# Recognition of a XisI Protein by a Minibinder

The surface that this minibinder covers on the XisI protein from Anaerolineae is formed mainly by the target's N-terminal helix, the end of a later helix and the loop that follows it. It offers aliphatic side chains, charged groups and exposed backbone. The 93-residue binder meets it with four strands, a helix and nearby loops.

Target sequence: MDILKTILRGEVQKYAAGGRGANVLLFAILDDEQGIYAVNAVDYPQREDVAGVVILARLVGNKVVIEEDMTDKKLVDALMQRGILRDQIILAYEAEPIPDADQFELDV

Starting binder sequence: DEVIVFYRESEYDGYEYLNVFLFRVGDNEEGLVEINYEQDEDGNSDLNIYLLDADELTLEDLLEFAELFEYEPEEMSIDELIEFLKEDFGIEL

Modelled complex:
Amino acid sequence: MDILKTILRGEVQKYAAGGRGANVLLFAILDDEQGIYAVNAVDYPQREDVAGVVILARLVGNKVVIEEDMTDKKLVDALMQRGILRDQIILAYEAEPIPDADQFELDV
Amino acid sequence: DEVIVFYRESEYDGYEYLNVFLFRVGDNEEGLVEINYEQDEDGNSDLNIYLLDADELTLEDLLEFAELFEYEPEEMSIDELIEFLKEDFGIEL
Repeated sequence: MDILKTILRGEVQKYAAGGRGANVLLFAILDDEQGIYAVNAVDYPQREDVAGVVILARLVGNKVVIEEDMTDKKLVDALMQRGILRDQIILAYEAEPIPDADQFELDV
Repeated sequence: DEVIVFYRESEYDGYEYLNVFLFRVGDNEEGLVEINYEQDEDGNSDLNIYLLDADELTLEDLLEFAELFEYEPEEMSIDELIEFLKEDFGIEL
């Protein structure tokens, strides 16, 4: 496992650590094979809204693409603190262009 | 004890960063340590130290990462690292 993947996985996993808010339960989805890392939320114990994506991030080559970030403490800042260069992070949820944008290589 | 240190200083949006990885040289491979320092424009700072779980992380992995993210390699003792951080960056461990 490379260090970029280790950092991304670890930082995304932190958003699910502790797993709870006042009426929320958080799930980490960590797929090392595809390089896709996410945190989803459900209402718990009172189901009021549909389940939602909190963070969705993936590796595309040597870059981190953040597809969604609904957090107060943004993943991009956490990654830069861990030594990822801003130029290697793509905020797709802000319509930043993805290098090789027509190349979405997922292992099937 | 001597270590290989990979470090990089950077800046973005008013924040200053120093990121350091330590890897022990020789026959002891337990010491993959990550040190991260951040300072904002107001002088607020944060220092984080991670012990990386290195069963799957090798020196080769660190070398590839360091090249990709423009880290500078340097061989030094632990005492030299402490002095380097203090004198050059104002960091006290």

All structures and binding effects described here are predicted; none is measured. Each variant carries one swap and is compared with the reference, the best design so far, which at first is the starting binder.

## 1. Phe69 to Ser

Phe69, in the binder's first helix, rests against target Leu4, Leu85 and Gln88. With Ser in its place, the binder is predicted to bind about as well as before. Ser69 hydrogen-bonds to target Gln88 and binder Glu70 gains contact with target Leu85, which may offset the missing ring. The swap is not kept.

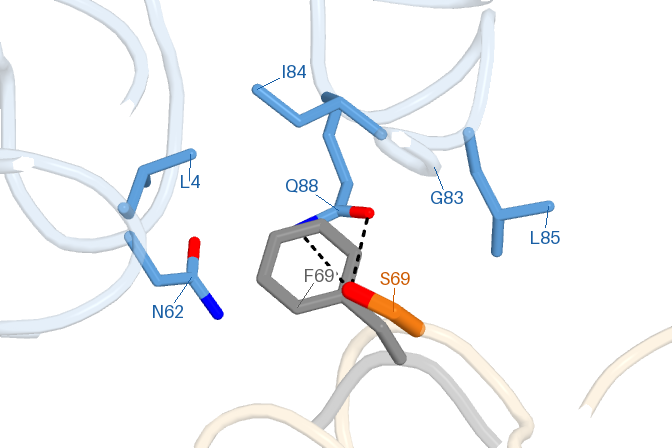
Phe69 to Ser, with the old side chain gray, the new one orange and target residues, including Leu4, Leu85 and Gln88, blue. Dashes in these pictures mark polar contacts in a single prediction; the text follows the consensus of the predictions, so the two can differ.

## 2. Leu62 to Met

Leu62, in the same binder helix, touches target Ile3. According to the structural model, Met here leaves binding essentially unaffected. It reaches Ile3 too, suggesting that either hydrophobic side chain can serve. The reference stands.

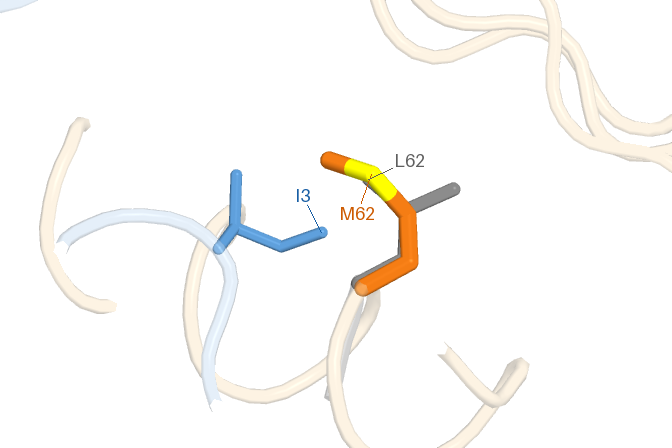
Leu62 to Met, beside target Ile3.

## 3. Tyr50 to Asp

Tyr50, on the binder's fourth strand, hydrogen-bonds to target Lys14 and lies against target Arg82. By the model's reckoning, the Asp variant is a weaker binder than the reference. Asp50 makes no lasting target contact. Although its charge complements both basic residues, it is probably too short to replace the ring and hydroxyl.

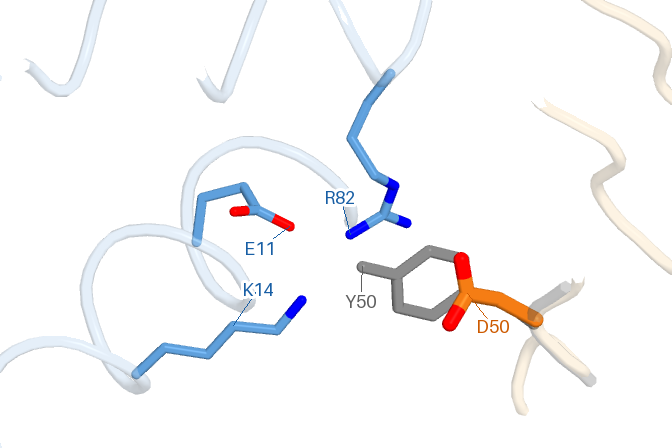
Tyr50 to Asp, with target Glu11, Lys14 and Arg82.

## 4. Phe21 to Ala

Phe21 projects from the binder's second strand onto target Ile3. Swap in Ala and predicted binding ends up far weaker. The model finds no reliable placement for the binder, so new contacts cannot be read. Removing the ring plausibly leaves a hollow in the hydrophobic packing around Ile3.

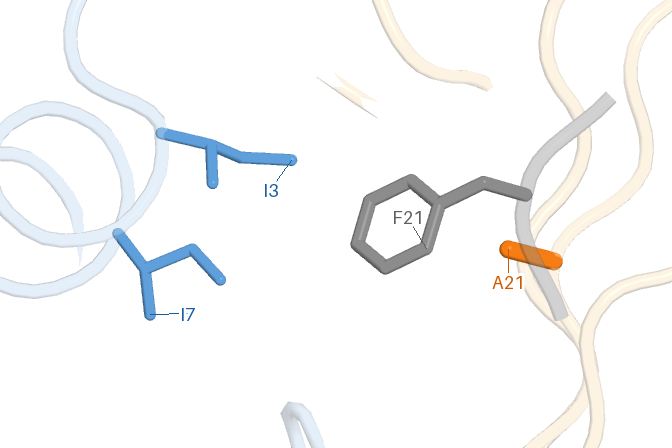
Phe21 to Ala, with target Ile3 and Ile7.

## 5. Tyr12 to Glu

Tyr12, on the binder's first strand, leans on target Met80 and Arg86. Computed against the reference, the swap to Glu is roughly neutral for binding. Glu12 only grazes Met80, and binder Asp46 and Tyr71 lose hydrogen bonds to the target, while binder Glu70 meets target Leu85. The ring's contacts appear dispensable, but the swap is not retained.

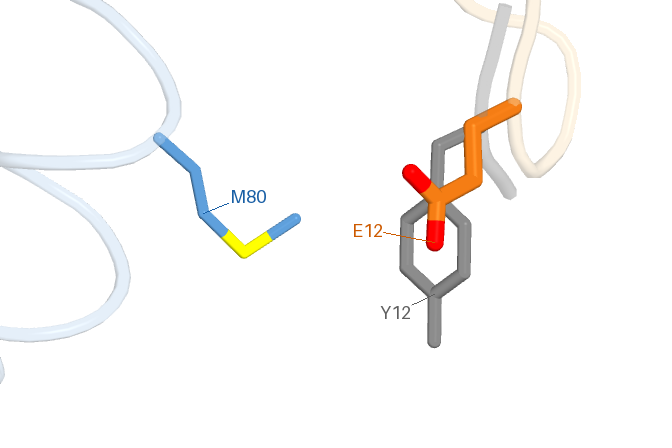
Tyr12 to Glu near target Met80, with the old binder superposed on the new pose.

## 6. Leu52 to Val

Leu52, on the binder's fourth strand, just brushes target Arg82. Relative to the reference, Val makes the predicted interaction weaker. Val52 has no persistent contact with the target. So small a loss hardly explains the result; Leu may also support neighbouring binder side chains.

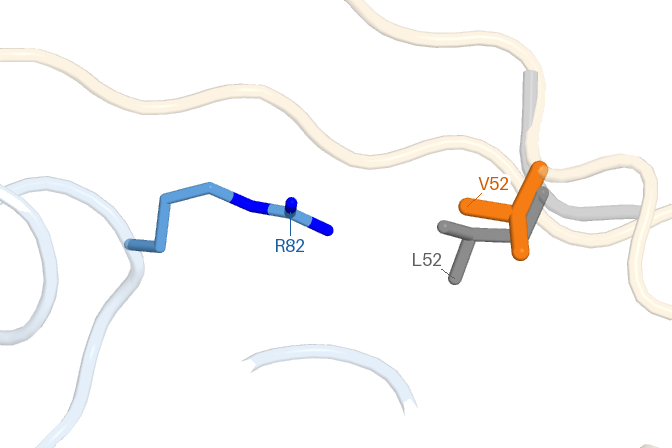
Leu52 to Val, with target Arg82.

## 7. Glu34 to Tyr

Glu34, on the binder's third strand, forms a salt bridge with target Arg82. Tyr here is predicted to make the design bind far worse. No dependable bound arrangement emerges. The swap both removes a charge and adds a large ring, and that bulk may be hard to fit against the target.

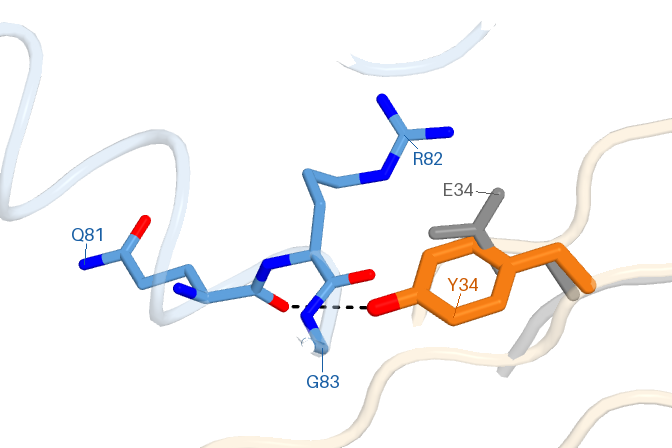
Glu34 to Tyr, with target Gln81, Arg82 and Gly83.

## 8. Arg8 to Pro

Arg8, on the binder's first strand, hydrogen-bonds to the backbone of target Gly83 and lies along Gly83 and Leu85. According to the model, Pro sharply decreases binding. The binder's position becomes uncertain. Pro cannot donate that hydrogen bond and fits poorly within strands, so both the contact and the sheet may suffer.

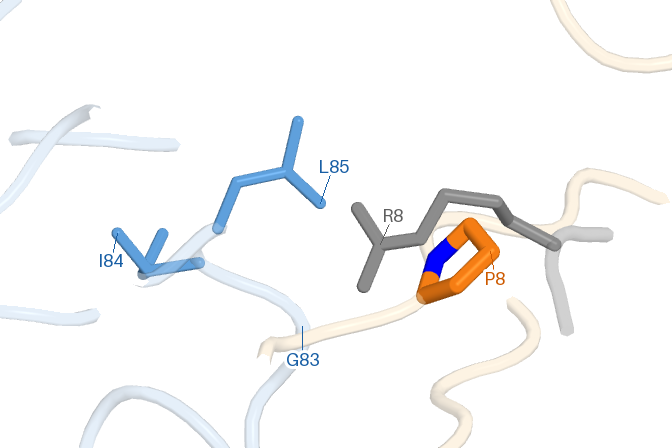
Arg8 to Pro near target Gly83, Ile84 and Leu85, with the variant superposed on the earlier design's pose.

## 9. Glu34 to Phe

The reference is still the starting binder, whose Glu34 pairs with target Arg82. By the model's reckoning, the Phe variant is a much weaker binder. As with Tyr, the complex cannot be placed with confidence. The agreement suggests that the trouble lies with the aromatic ring rather than the tyrosine hydroxyl.

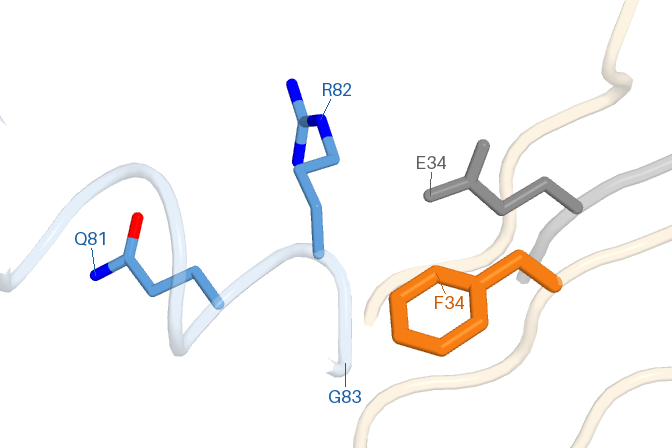
Glu34 to Phe, with target Gln81, Arg82 and Gly83.

## 10. Phe69 to Gln

Binder Phe69 contacts target Leu4, Leu85 and Gln88. Swap in Gln and the design ends up a stronger predicted binder, becoming the new reference. Gln69 sits against target Ile84 and Gln88 and hydrogen-bonds to the backbone of Leu85. Binder Glu70 also reaches Leu85, while binder Phe65 parts from Ile84.

The Glu70 contact appears with Ser69 too, without a gain, so it is unlikely to suffice. More probably, Gln has the length to bring a polar group to the target backbone while still packing against the surface.

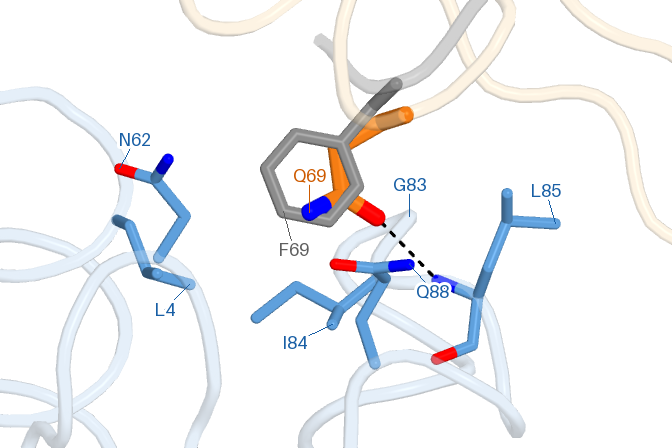
Phe69 to Gln, with target residues including Leu4, Ile84, Leu85 and Gln88.

## 11. Glu34 to Ser

In the reference, now carrying Gln69, binder Glu34 both rests on target Arg82 and forms a salt bridge with it. The computed effect of Ser is negative for binding. Ser34 scarcely reaches Arg82; binder Leu32 gains target Ile3, and binder Leu57 loses target Thr6. The lost pairing seems to go without adequate compensation.

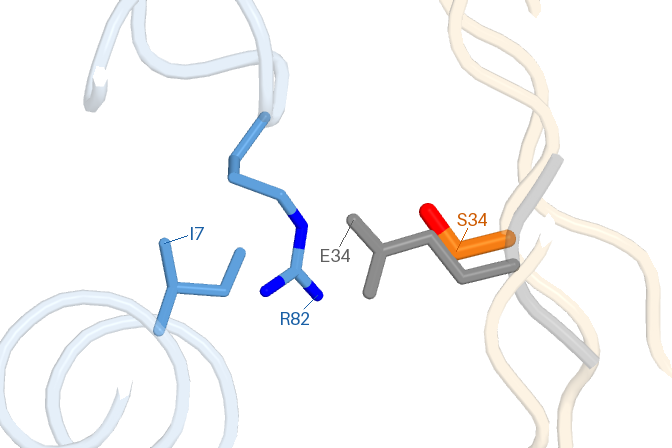
Glu34 to Ser, with target Ile7 and Arg82.

## 12. Leu57 to Ile

Leu57, in a binder loop, covers Asp2, Ile3 and Thr6 of the target's N-terminal helix. Relative to the reference, Ile makes the modelled interaction neither clearly stronger nor weaker. Ile57 retains only Ile3, suggesting that this hydrophobic contact matters most here. The reference keeps Leu.

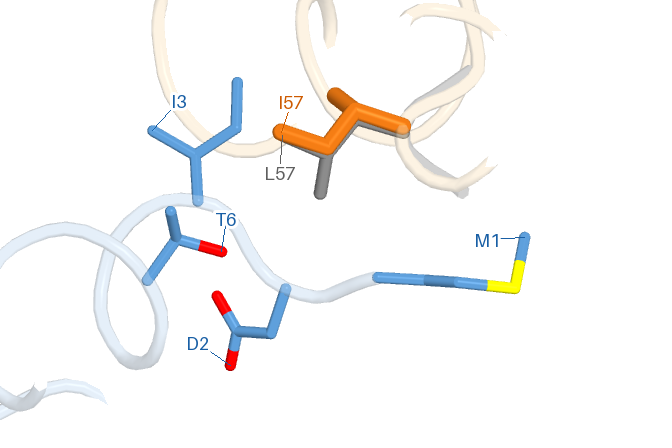
Leu57 to Ile, with target Met1, Asp2, Ile3 and Thr6.

## 13. Leu57 to Glu

The same binder Leu57, against target Asp2, Ile3 and Thr6, is replaced by Glu. The swap is predicted to make the design bind far worse. Glu57 holds no stable target contact, and the losses spread: binder Phe21 leaves target Ile3, and binder Tyr50 loses its hydrogen bond to target Lys14. A carboxylate is probably unwelcome beside nonpolar Ile3 and acidic Asp2, and may shift the whole binder.

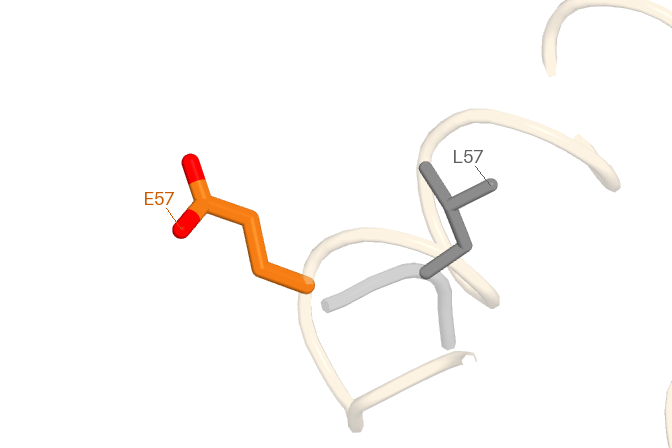
Leu57 to Glu, with the old binder superposed on the new pose and no target residue close enough to draw.

## 14. Phe89 to Tyr

Phe89, in the binder's second helix, has no regular contact with the target. According to the model, Tyr leaves binding much the same. It does not engage the target either, so the added hydroxyl presumably has little to offer. The swap is set aside.

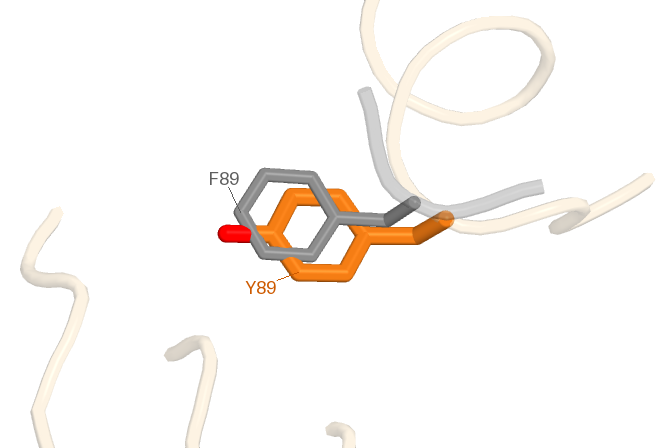
Phe89 to Tyr, with no target residue near enough to show.

## 15. Tyr12 to Leu

Binder Tyr12 lies against target Met80 and Arg86. By the model's reckoning, the Leu variant is about as good a binder as the reference. Leu12 merely skims Met80, and a few contacts shift elsewhere. Together with the Glu variant, this suggests that the position does not need a ring. The reference is unchanged.

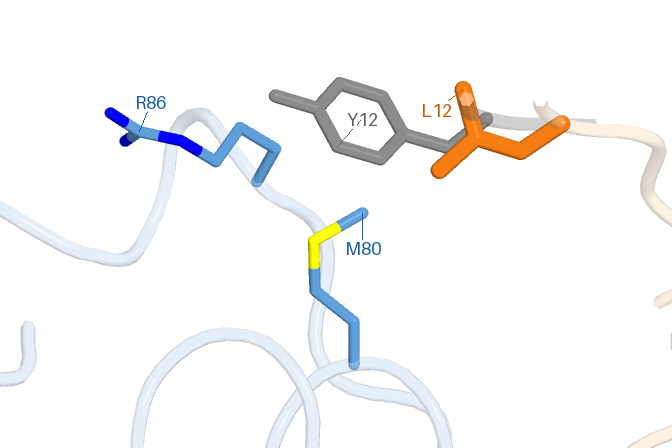
Tyr12 to Leu, with target Met80 and Arg86.

## 16. Glu34 to Gly

Binder Glu34 meets target Arg82 through packing and a salt bridge. Swap in Gly and predicted binding ends up much like that of the reference, which stays in place. Gly34 makes no sustained target contact, but the interface rearranges. Binder Tyr50 gains a hydrogen bond to the backbone of Arg82, binder Leu52 reaches target Ile7, and binder Phe21 trades target Ile3 for Gly83. Binder Tyr17 and Asn19 lose their hold on target Gln81.

The salt bridge is thus not indispensable in the model. Removing the side chain altogether may allow a compensating fit that Ser does not.

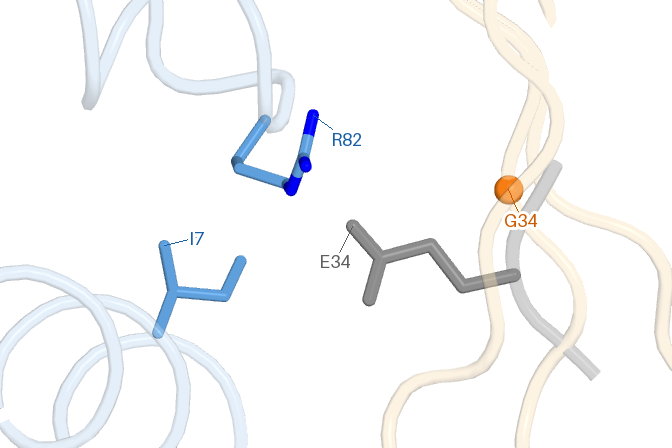
Glu34 to Gly, with target Ile7 and Arg82.

## 17. Glu74 to Ser

Glu74 sits in a binder loop without consistent target contact. Computed against the reference, Ser is positive for binding, and this variant becomes the reference. Ser74 also stays clear of the target, and binder Tyr71 loses its hydrogen bond to the backbone of target Gly83. The contacts do not explain the gain; reduced charge repulsion in this acidic stretch of the binder is one possibility.

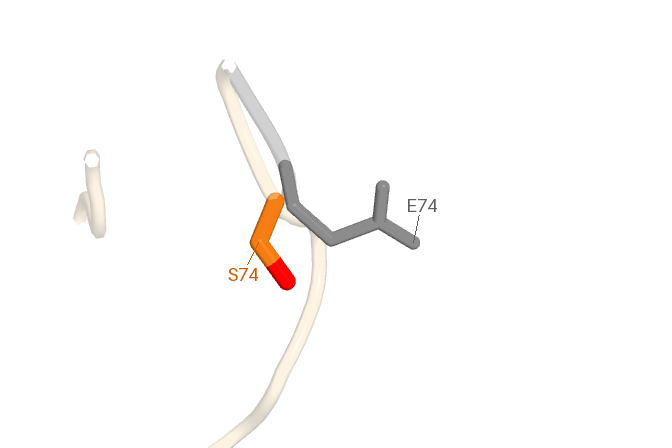
Glu74 to Ser, with no target residue close enough to draw.

## 18. Glu64 to Ala

Glu64, in the binder's first helix, lightly touches target Met1 and Asn62. Relative to the reference, Ala makes the predicted interaction neither appreciably stronger nor weaker. Ala64 gives up these glancing contacts, which probably contribute little. The swap is not carried forward.

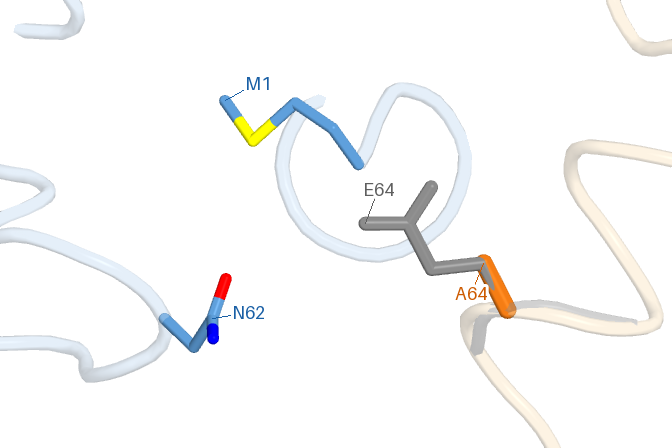
Glu64 to Ala, with target Met1 and Asn62.

## The resulting design

The best design overall combines Phe69 to Gln with Glu74 to Ser. It is predicted to bind far better than the starting binder, and its interface is modelled with confidence.

Final binder sequence: DEVIVFYRESEYDGYEYLNVFLFRVGDNEEGLVEINYEQDEDGNSDLNIYLLDADELTLEDLLEFAELQEYEPSEMSIDELIEFLKEDFGIEL

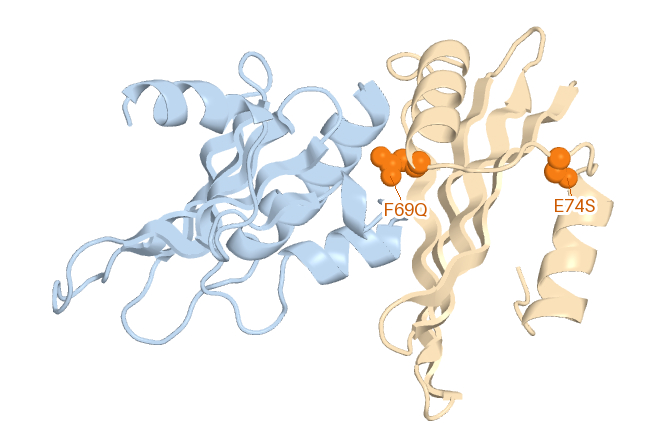
The whole final complex, with the target pale blue, the binder pale orange and the changed side chains, Gln69 and Ser74, as orange spheres.

## What this target wants from a binder

At the target's N-terminal helix, the predictions favor hydrophobic cover around Ile3, supplied by binder Phe21, Leu57, Leu62 and Phe65. Similar nonpolar side chains are tolerated at 57 and 62, whereas Ala at 21 and Glu at 57 are strongly disfavored.

Along the target stretch from Gln81 to Leu85, they favor polar side chains that reach the backbone. Binder Arg8 and Gln69 play this part, as does the untested Asn19. Around target Arg82, they favor keeping binder Tyr50, which also reaches target Lys14, along with Leu52 and Glu34. Gly is an acceptable alternative at 34, Ser is poorer, and aromatic rings are much poorer.

Binder positions 12, 64 and 89 accept the swaps tried, and Ser is preferred to Glu at 74 for reasons the contacts do not reveal. The predictions chiefly warn against shortening binder residues 21, 50 and 52, placing an acid beside target Asp2 and Ile3, crowding binder position 34, and putting Pro into the strand at position 8.